An arginine stands out from a helical surface of the tail fiber domain-containing protein of Staphylococcus agnetis, flanked by leucines, a lysine and glutamates. This mix of charge and hydrophobic surface was the target site for a 121-residue nanobody. All structures and outcomes described here were computed, and none rests on a binding measurement.

Target sequence: SQGIWTSSEKYKENIVEWNDNVLQKIKDTKLYEYDLISEKDTPNQRRHHGVIIERQTPKEWVVEDGVDQYEMTTWSLKAIQELLVNMELMDKRIKELEGLDNE

Starting nanobody: QVQLVESGGGSVQAGGSLRLSCAASGVITNVALLGWFRQAPGKQREFVAAIFVNPDLAYYADSVKGRFTITRDNAKNTMYLQMDSLKPEDTAVYYCNALQLVSPSEIVDYWGQGTQVTVSS

The two are predicted to dock like this:
């Protein structure tokens, strides 16, 4: 069947805001380019990009020998939010320096 | 009122080393960006170094890159600036700065009162 992502509150409990930081773990994650063994010598053979669960991949994404794509997507959103905060911090720093230059 | 306090300043010969420390007089939760600035007499205050808490990543002014190292001690909530290969042009009052993330959209800054660093020829 098609993948359906459960999102409704009615399927969830013990809900709290997610305040952990993920950006360092994202920074430490390695991405690879590779061939799939199953595509060797087929018309569909191509280069792929992704993670390798045995190599510097957050364990929270790992399910058996694969990955939870919904979790990875949510982490990517969280990382973008954390980057936006860092952009605000840098903007404050830049404005401080511009004020000093303008005297 | 919570303030940042610098320590470790002093006088040193050119080529020497100093280590500055920055600690808060009280508790500041959710510090997100820490930094060092300096100001020599008759000059504008200039950026020296900064370190993000998330991710753990440091940035340096070109004039100090390779000679200065900014670090944090999470257990002690203390920031350091290791200054090696000091030059007379590094002579200045050094200030530490912290940016507190009070909420996703509210950033509060804290400044220290400064510590003198003097580098003699």
């Amino acid at each position: 069947s098609q993948g359906i992502w459960t999102s409704s509150e009615k399927y969830k409990e013990n809900i709290v805001e997610w305040n952990d930081n993920v950006l360092q773990k994202i920074k430490d994650t390695k991405l690879y380019e590779y061939d799939l063994i199953s595509e060797k010598d087929t018309p569909n053979q191509r280069r792929h990009h992704g993670v390798i669960i045995e190599r510097q991949t957050p364990k929270e994404w790992v399910v058996e020998d694969g990955v939870d794509q919904y979790e990875m997507t949510t982490w990517s959103l969280k990382a973008i939010q954390e980057l936006l905060v860092n952009m605000e911090l840098m903007d404050k720093r830049i404005k401080e320096l511009e004020g000093l230059d303008n005297e | 009122q919570v303030q940042l306090v610098e320590s470790g300043g002093g006088s040193v010969q050119a080529g020497g080393s100093l280590r500055l420390s920055c600690a808060a007089s009280g508790v500041i939760t959710n510090v997100a960006l820490l930094g060092w600035f300096r100001q020599a007499p008759g000059k504008q205050r200039e950026f020296v170094a900064a370190i993000f808490v998330n991710p753990d990543l440091a940035y340096y002014a070109d004039s100090v890159k390779g000679r200065f190292t900014i670090t944090r001690d999470n257990a002690k909530n203390t920031m350091y600036l290791q200054m090696d290969s000091l030059k007379p042009e590094d002579t200045a009052v050094y200030y530490c700065n912290a940016l507190q993330l009070v909420s996703p959209s509210e950033i509060v800054d804290y400044w220290g009162q400064g510590t003198q660093v003097t580098v003699s020829s």

Residues are numbered sequentially along each chain, without an antibody numbering scheme. In the starting model, that arginine, the target's R93, lay against the nanobody's L33 and F37 and hydrogen-bonded to its N97. Each variant was made from, and compared with, the best design so far, called the parent.

## Variant 1: position 107

Mutating I to L at position 107, in CDR3, made the design rank lower. The isoleucine had rested against the target's E88, L89 and K92, whereas leucine gave no reliable binding pose. The two are isomers, so the position of the branch probably mattered. Isoleucine stayed.

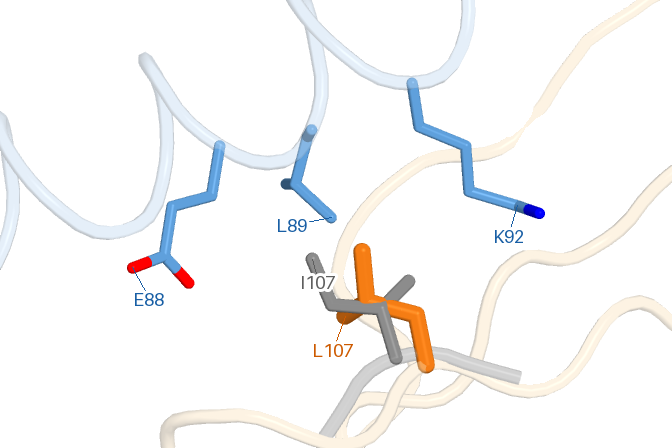
I to L at position 107 near the target's E88, L89 and K92, with the old side chain gray, the new one orange and target residues blue. These views use one predicted model apiece and draw its polar contacts as dashes; the text follows the consensus of the predictions, so the two can differ.

## Variant 2: position 33

With L to F at position 33, in CDR1, the modelled interface deteriorated. Leucine had fitted against the target's L89 and R93, but the phenylalanine variant could not be placed with confidence. A rigid ring may have been too bulky here, and it was dropped.

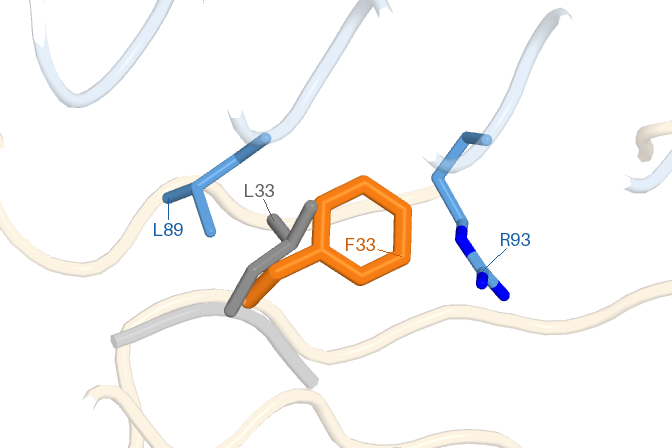
L to F at position 33, beside the target's L89 and R93.

## Variant 3: position 53

Changing V to A at position 53, in CDR2, increased predicted affinity. Neither residue touched the target consistently, so the effect was presumably indirect. The nanobody's N30, V31 and L99 gained contacts with the target's N21, V85 and R93, respectively, while its A32 left the target's L89. A smaller side chain may have let the loops settle differently. This variant became the parent.

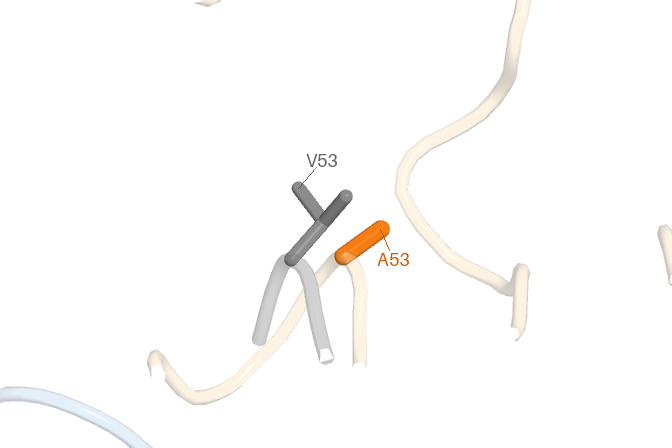
V to A at position 53, with no target residue near enough to draw.

## Variant 4: positions 54 and 107

The pair N to K at position 54 and I to M at position 107 came out far behind in the prediction. In CDR2, N54 had touched the target's N21 and hydrogen-bonded to E82 and, through its backbone, N86. I107 had covered the target's E88, L89 and K92. No credible pose remained, and either long, flexible replacement could have been responsible. Both were discarded.

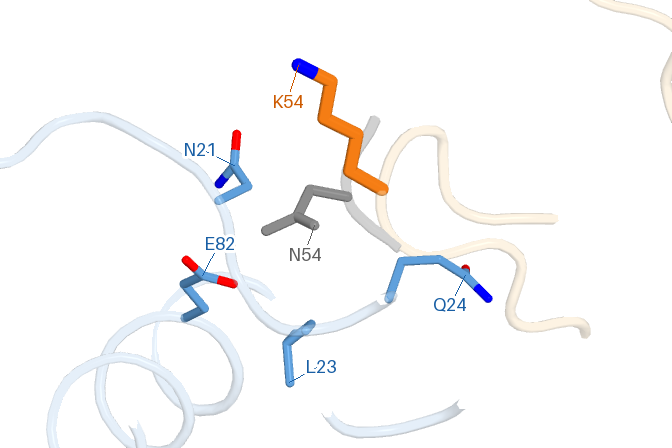
N to K at position 54, with the target's N21, L23, Q24 and E82.

## Variant 5: position 57

L to Y at position 57, in CDR2, was predicted to destabilize the complex. Both side chains only grazed the target's K27, so the contacts did not explain the loss. The parent kept its leucine.

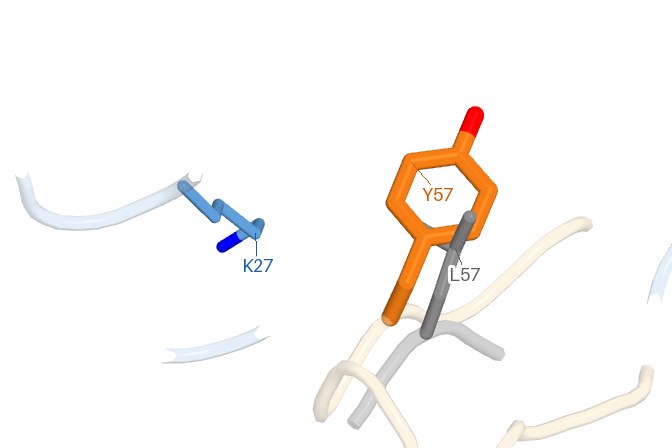
L to Y at position 57, near the target's K27.

## Variant 6: position 101

After L to I at position 101, in CDR3, predicted affinity was essentially unchanged. Isoleucine kept leucine's contact with the target's V85 and also reached L89, but the nanobody's I107 lost its own contact with L89. One hydrophobic contact apparently replaced another, and the mutation was not kept.

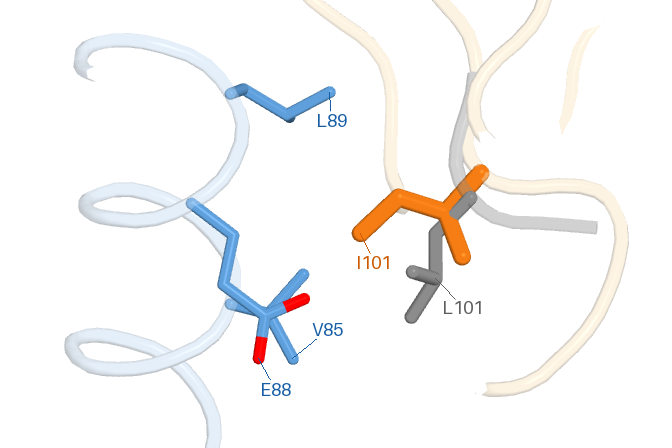
L to I at position 101, with the target's V85, E88 and L89.

## Variant 7: position 52

Replacing F with N at position 52, in CDR2, sharply decreased predicted affinity. The ring had lain against the target's N86 and M90, and with asparagine the pose became uncertain. A small polar amide probably could not supply the broad nonpolar surface that suits a methionine. Phenylalanine was retained.

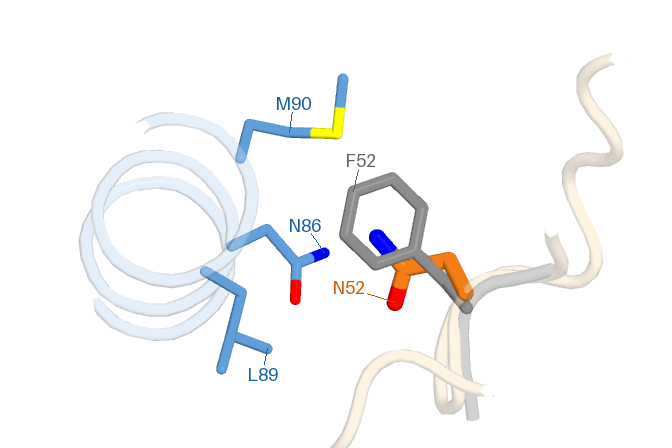
F to N at position 52, overlaid on the parent's pose, with the target's N86, L89 and M90.

## Variant 8: positions 52 and 99

Combining F to L at position 52 with L to S at position 99 made the modelled interface deteriorate badly. F52 had contacted the target's N86 and M90, and L99, in CDR3, its K92 and R93. The variant had no dependable pose. Both mutations removed nonpolar surface, a plausible cause, but their effects could not be separated. Neither was carried forward.

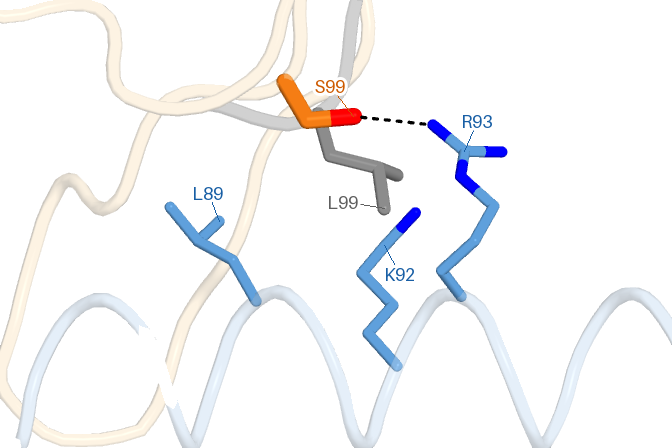
L to S at position 99, with the target's L89, K92 and R93.

## Variant 9: positions 55 and 101

Together, P to V at position 55 and L to K at position 101 were predicted to stabilize the complex. Valine, in CDR2, kept proline's contacts with the target's L23, Q24 and K27. Lysine still lay against the target's V85 and added a salt bridge to E88, a use for both its hydrocarbon stem and its charged tip.

Nearby, the nanobody's D56 and L57 settled against the target's Q24 and K27, and N54 now bonded to the target's N86 through its side chain instead of its backbone. The salt bridge or a more flexible CDR2 could have helped, but neither mutation was tested alone. Both entered the new parent.

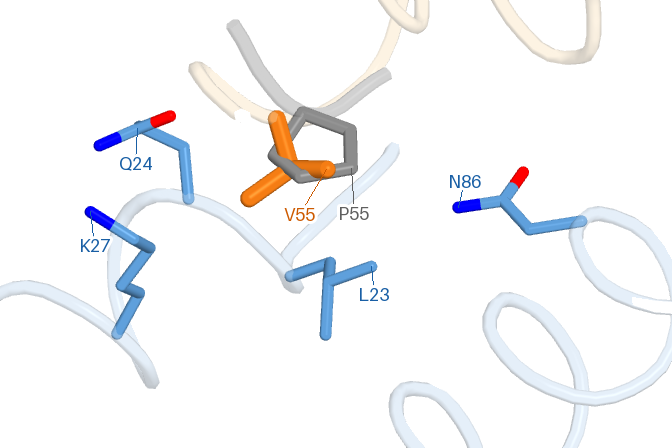
P to V at position 55, with the target's L23, Q24, K27 and N86.

## Variant 10: position 54

The variant with N to D at position 54 ranked far lower. Asparagine had touched the target's N21, hydrogen-bonded to N86 and made a backbone bond with Q24, while aspartate yielded no trustworthy pose. Despite its similar shape, aspartate lacks the amide's hydrogen-bond donor and brings negative charge near the target's E82. Either difference could account for the result, and asparagine stayed.

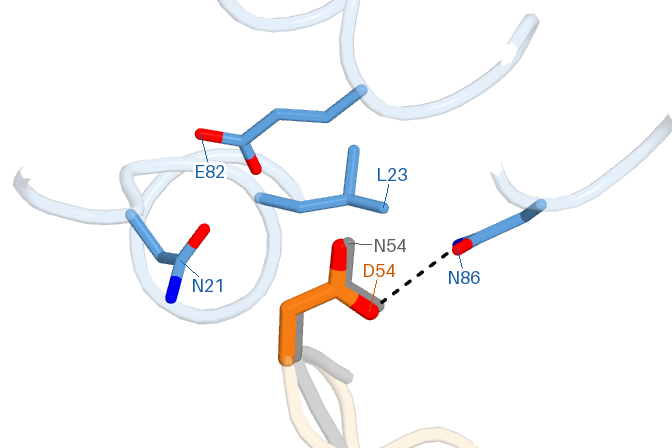
N to D at position 54, with the target's N21, L23, E82 and N86.

## Variant 11: position 99

Predicted affinity decreased steeply with L to I at position 99. Leucine had nestled among the target's L89, K92 and R93, but the isoleucine variant found no convincing placement. Size and hydrophobicity were preserved, which suggested that this spot demanded a particular shape. The parent was unchanged.

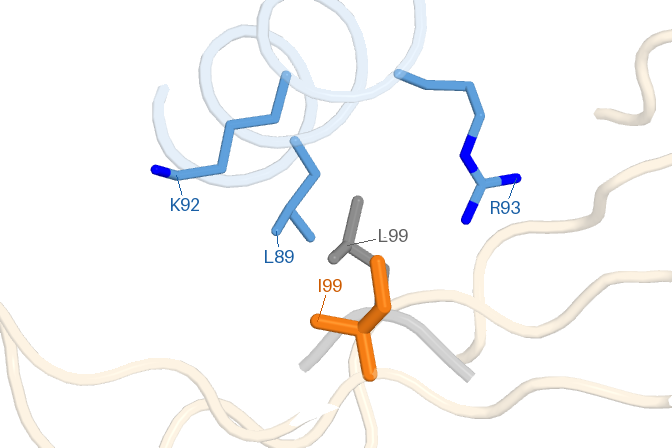
L to I at position 99, among the target's L89, K92 and R93.

## Variant 12: position 57

L to V at position 57 came out about level in the prediction. The shorter side chain still met the target's K27, so leucine's extra carbon seemed to contribute little. The mutation was not adopted.

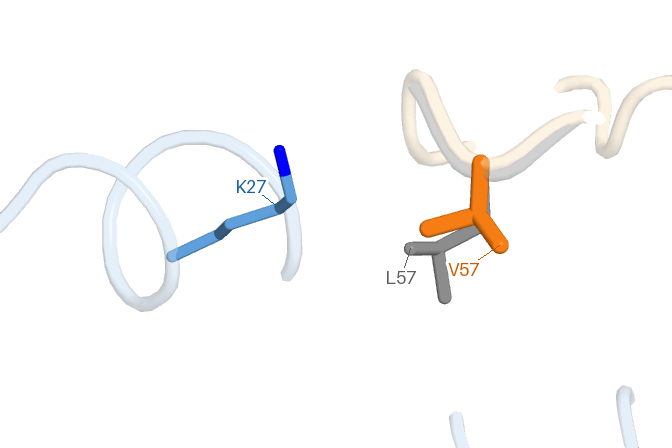
L to V at position 57, beside the target's K27.

## Variant 13: positions 31 and 97

With V to K at position 31 and N to W at position 97, the design ranked lower. Lysine, in CDR1, preserved valine's contact with the target's V85. Tryptophan, in CDR3, leaned on the target's R93 but lacked asparagine's hydrogen bond to it. The nanobody's L99 also lost R93, its F37 lost the target's L97, and its N54 traded packing against the target's N21 for a backbone hydrogen bond. The large ring may have crowded the arginine, though this pair alone could not establish that. The parent stood.

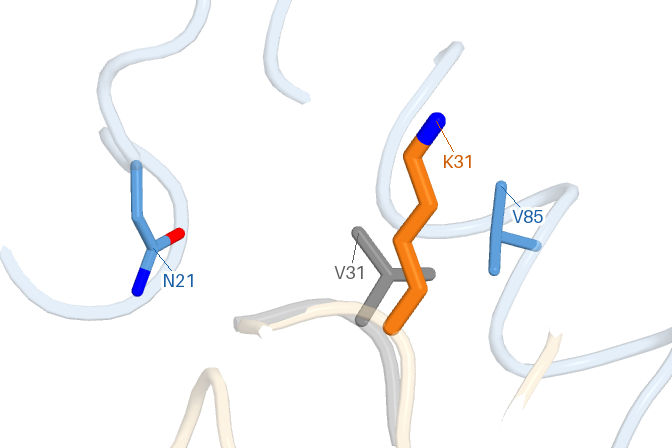
V to K at position 31, with the target's N21 and V85.

## Variant 14: positions 99 and 109

L to W at position 99, paired with D to E at position 109, was predicted to destabilize the complex. Tryptophan kept the target's K92 and R93 and reached E96, but gave up L89. Glutamate, also in CDR3, lost aspartate's salt bridge to R93 while remaining near the like-charged E96. The nanobody's K101 gained packing against the target's E88. Either loss might have outweighed the gains, and both mutations were set aside.

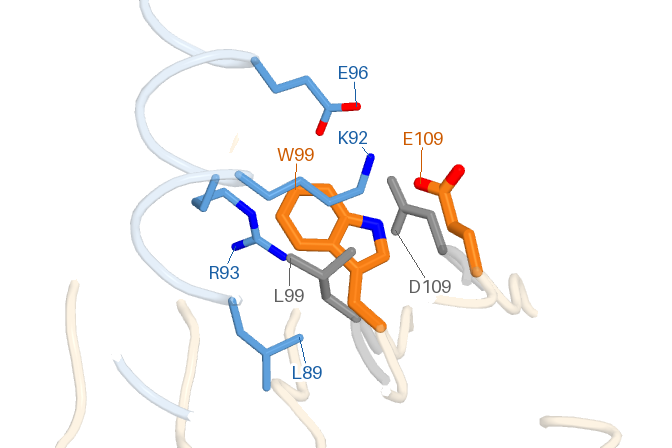
L to W at position 99 and D to E at position 109, with the target's L89, K92, R93 and E96.

## Variant 15: position 56

D to N at position 56, in CDR2, left the ranking about the same. Both residues rested on the target's Q24 and hydrogen-bonded to it through their backbone, which likely made the charge unimportant. Aspartate remained.

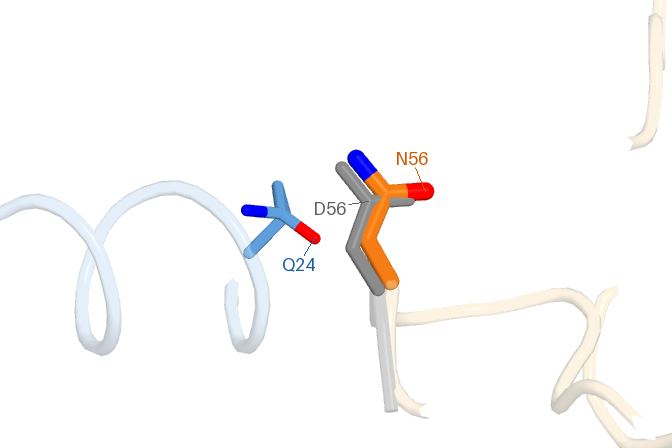
D to N at position 56, beside the target's Q24.

## Variant 16: position 57

The modelled interface held steady with L to I at position 57. Isoleucine touched the target's K27 as leucine and valine had, suggesting tolerance for modest aliphatic side chains. The parent was retained.

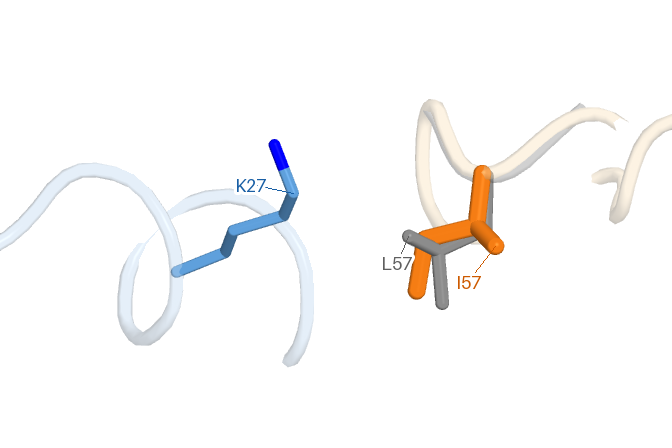
L to I at position 57, next to the target's K27.

## Variant 17: position 31

On its own, V to K at position 31 came out ahead in the prediction. Lysine lay against the target's V85 just as valine had, so the contacts offered no clear reason. Because the same parent had fared worse when this mutation was paired with W97, the tryptophan was the likely liability in variant 13. K31 was kept.

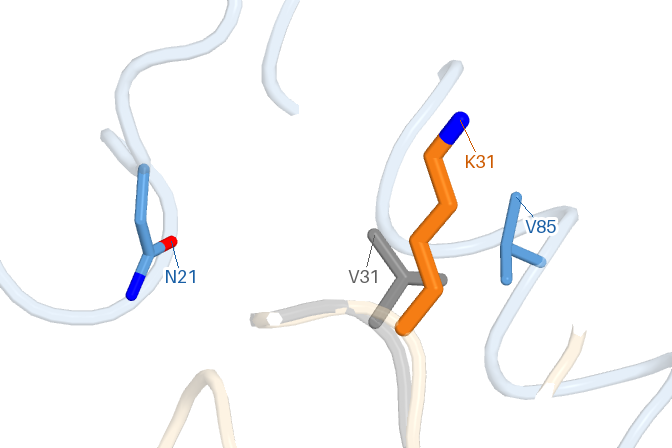
V to K at position 31, near the target's N21 and V85.

## The resulting design

The best design carried V to K at position 31, V to A at 53, P to V at 55 and L to K at 101. It ranked far higher than the starting nanobody, with moderate confidence in its predicted interface.

Final nanobody: QVQLVESGGGSVQAGGSLRLSCAASGVITNKALLGWFRQAPGKQREFVAAIFANVDLAYYADSVKGRFTITRDNAKNTMYLQMDSLKPEDTAVYYCNALQKVSPSEIVDYWGQGTQVTVSS

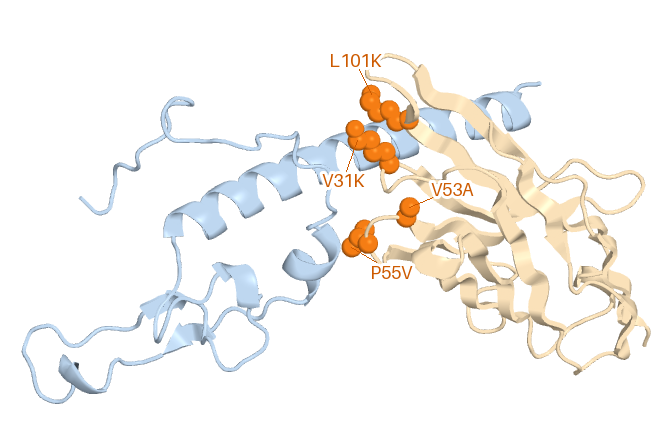
The whole final complex, with the target pale blue, the nanobody pale orange and side chains that differ from the start as orange spheres.

The predictions favored a closely fitted patch around the target's L89, M90, K92 and R93: leucines at nanobody positions 33 and 99, isoleucine at 107 and phenylalanine at 52, with the framework's F37 alongside. The target's R93 was paired with compact polar partners, N97 and D109, and its N86 with the neutral amide of N54.

Around that core, the models preferred alanine at nanobody position 53 and lysine at 31, along with valine at 55 and lysine at 101 as a pair, the latter reaching the target's E88. Position 56 accepted aspartate or asparagine, and 57 accepted leucine, valine or isoleucine. The predictions argued against aromatic rings at 33, 57 and probably 97, a negative charge at 54, a small polar residue at 52, and even swaps between leucine and isoleucine at 99 and 107.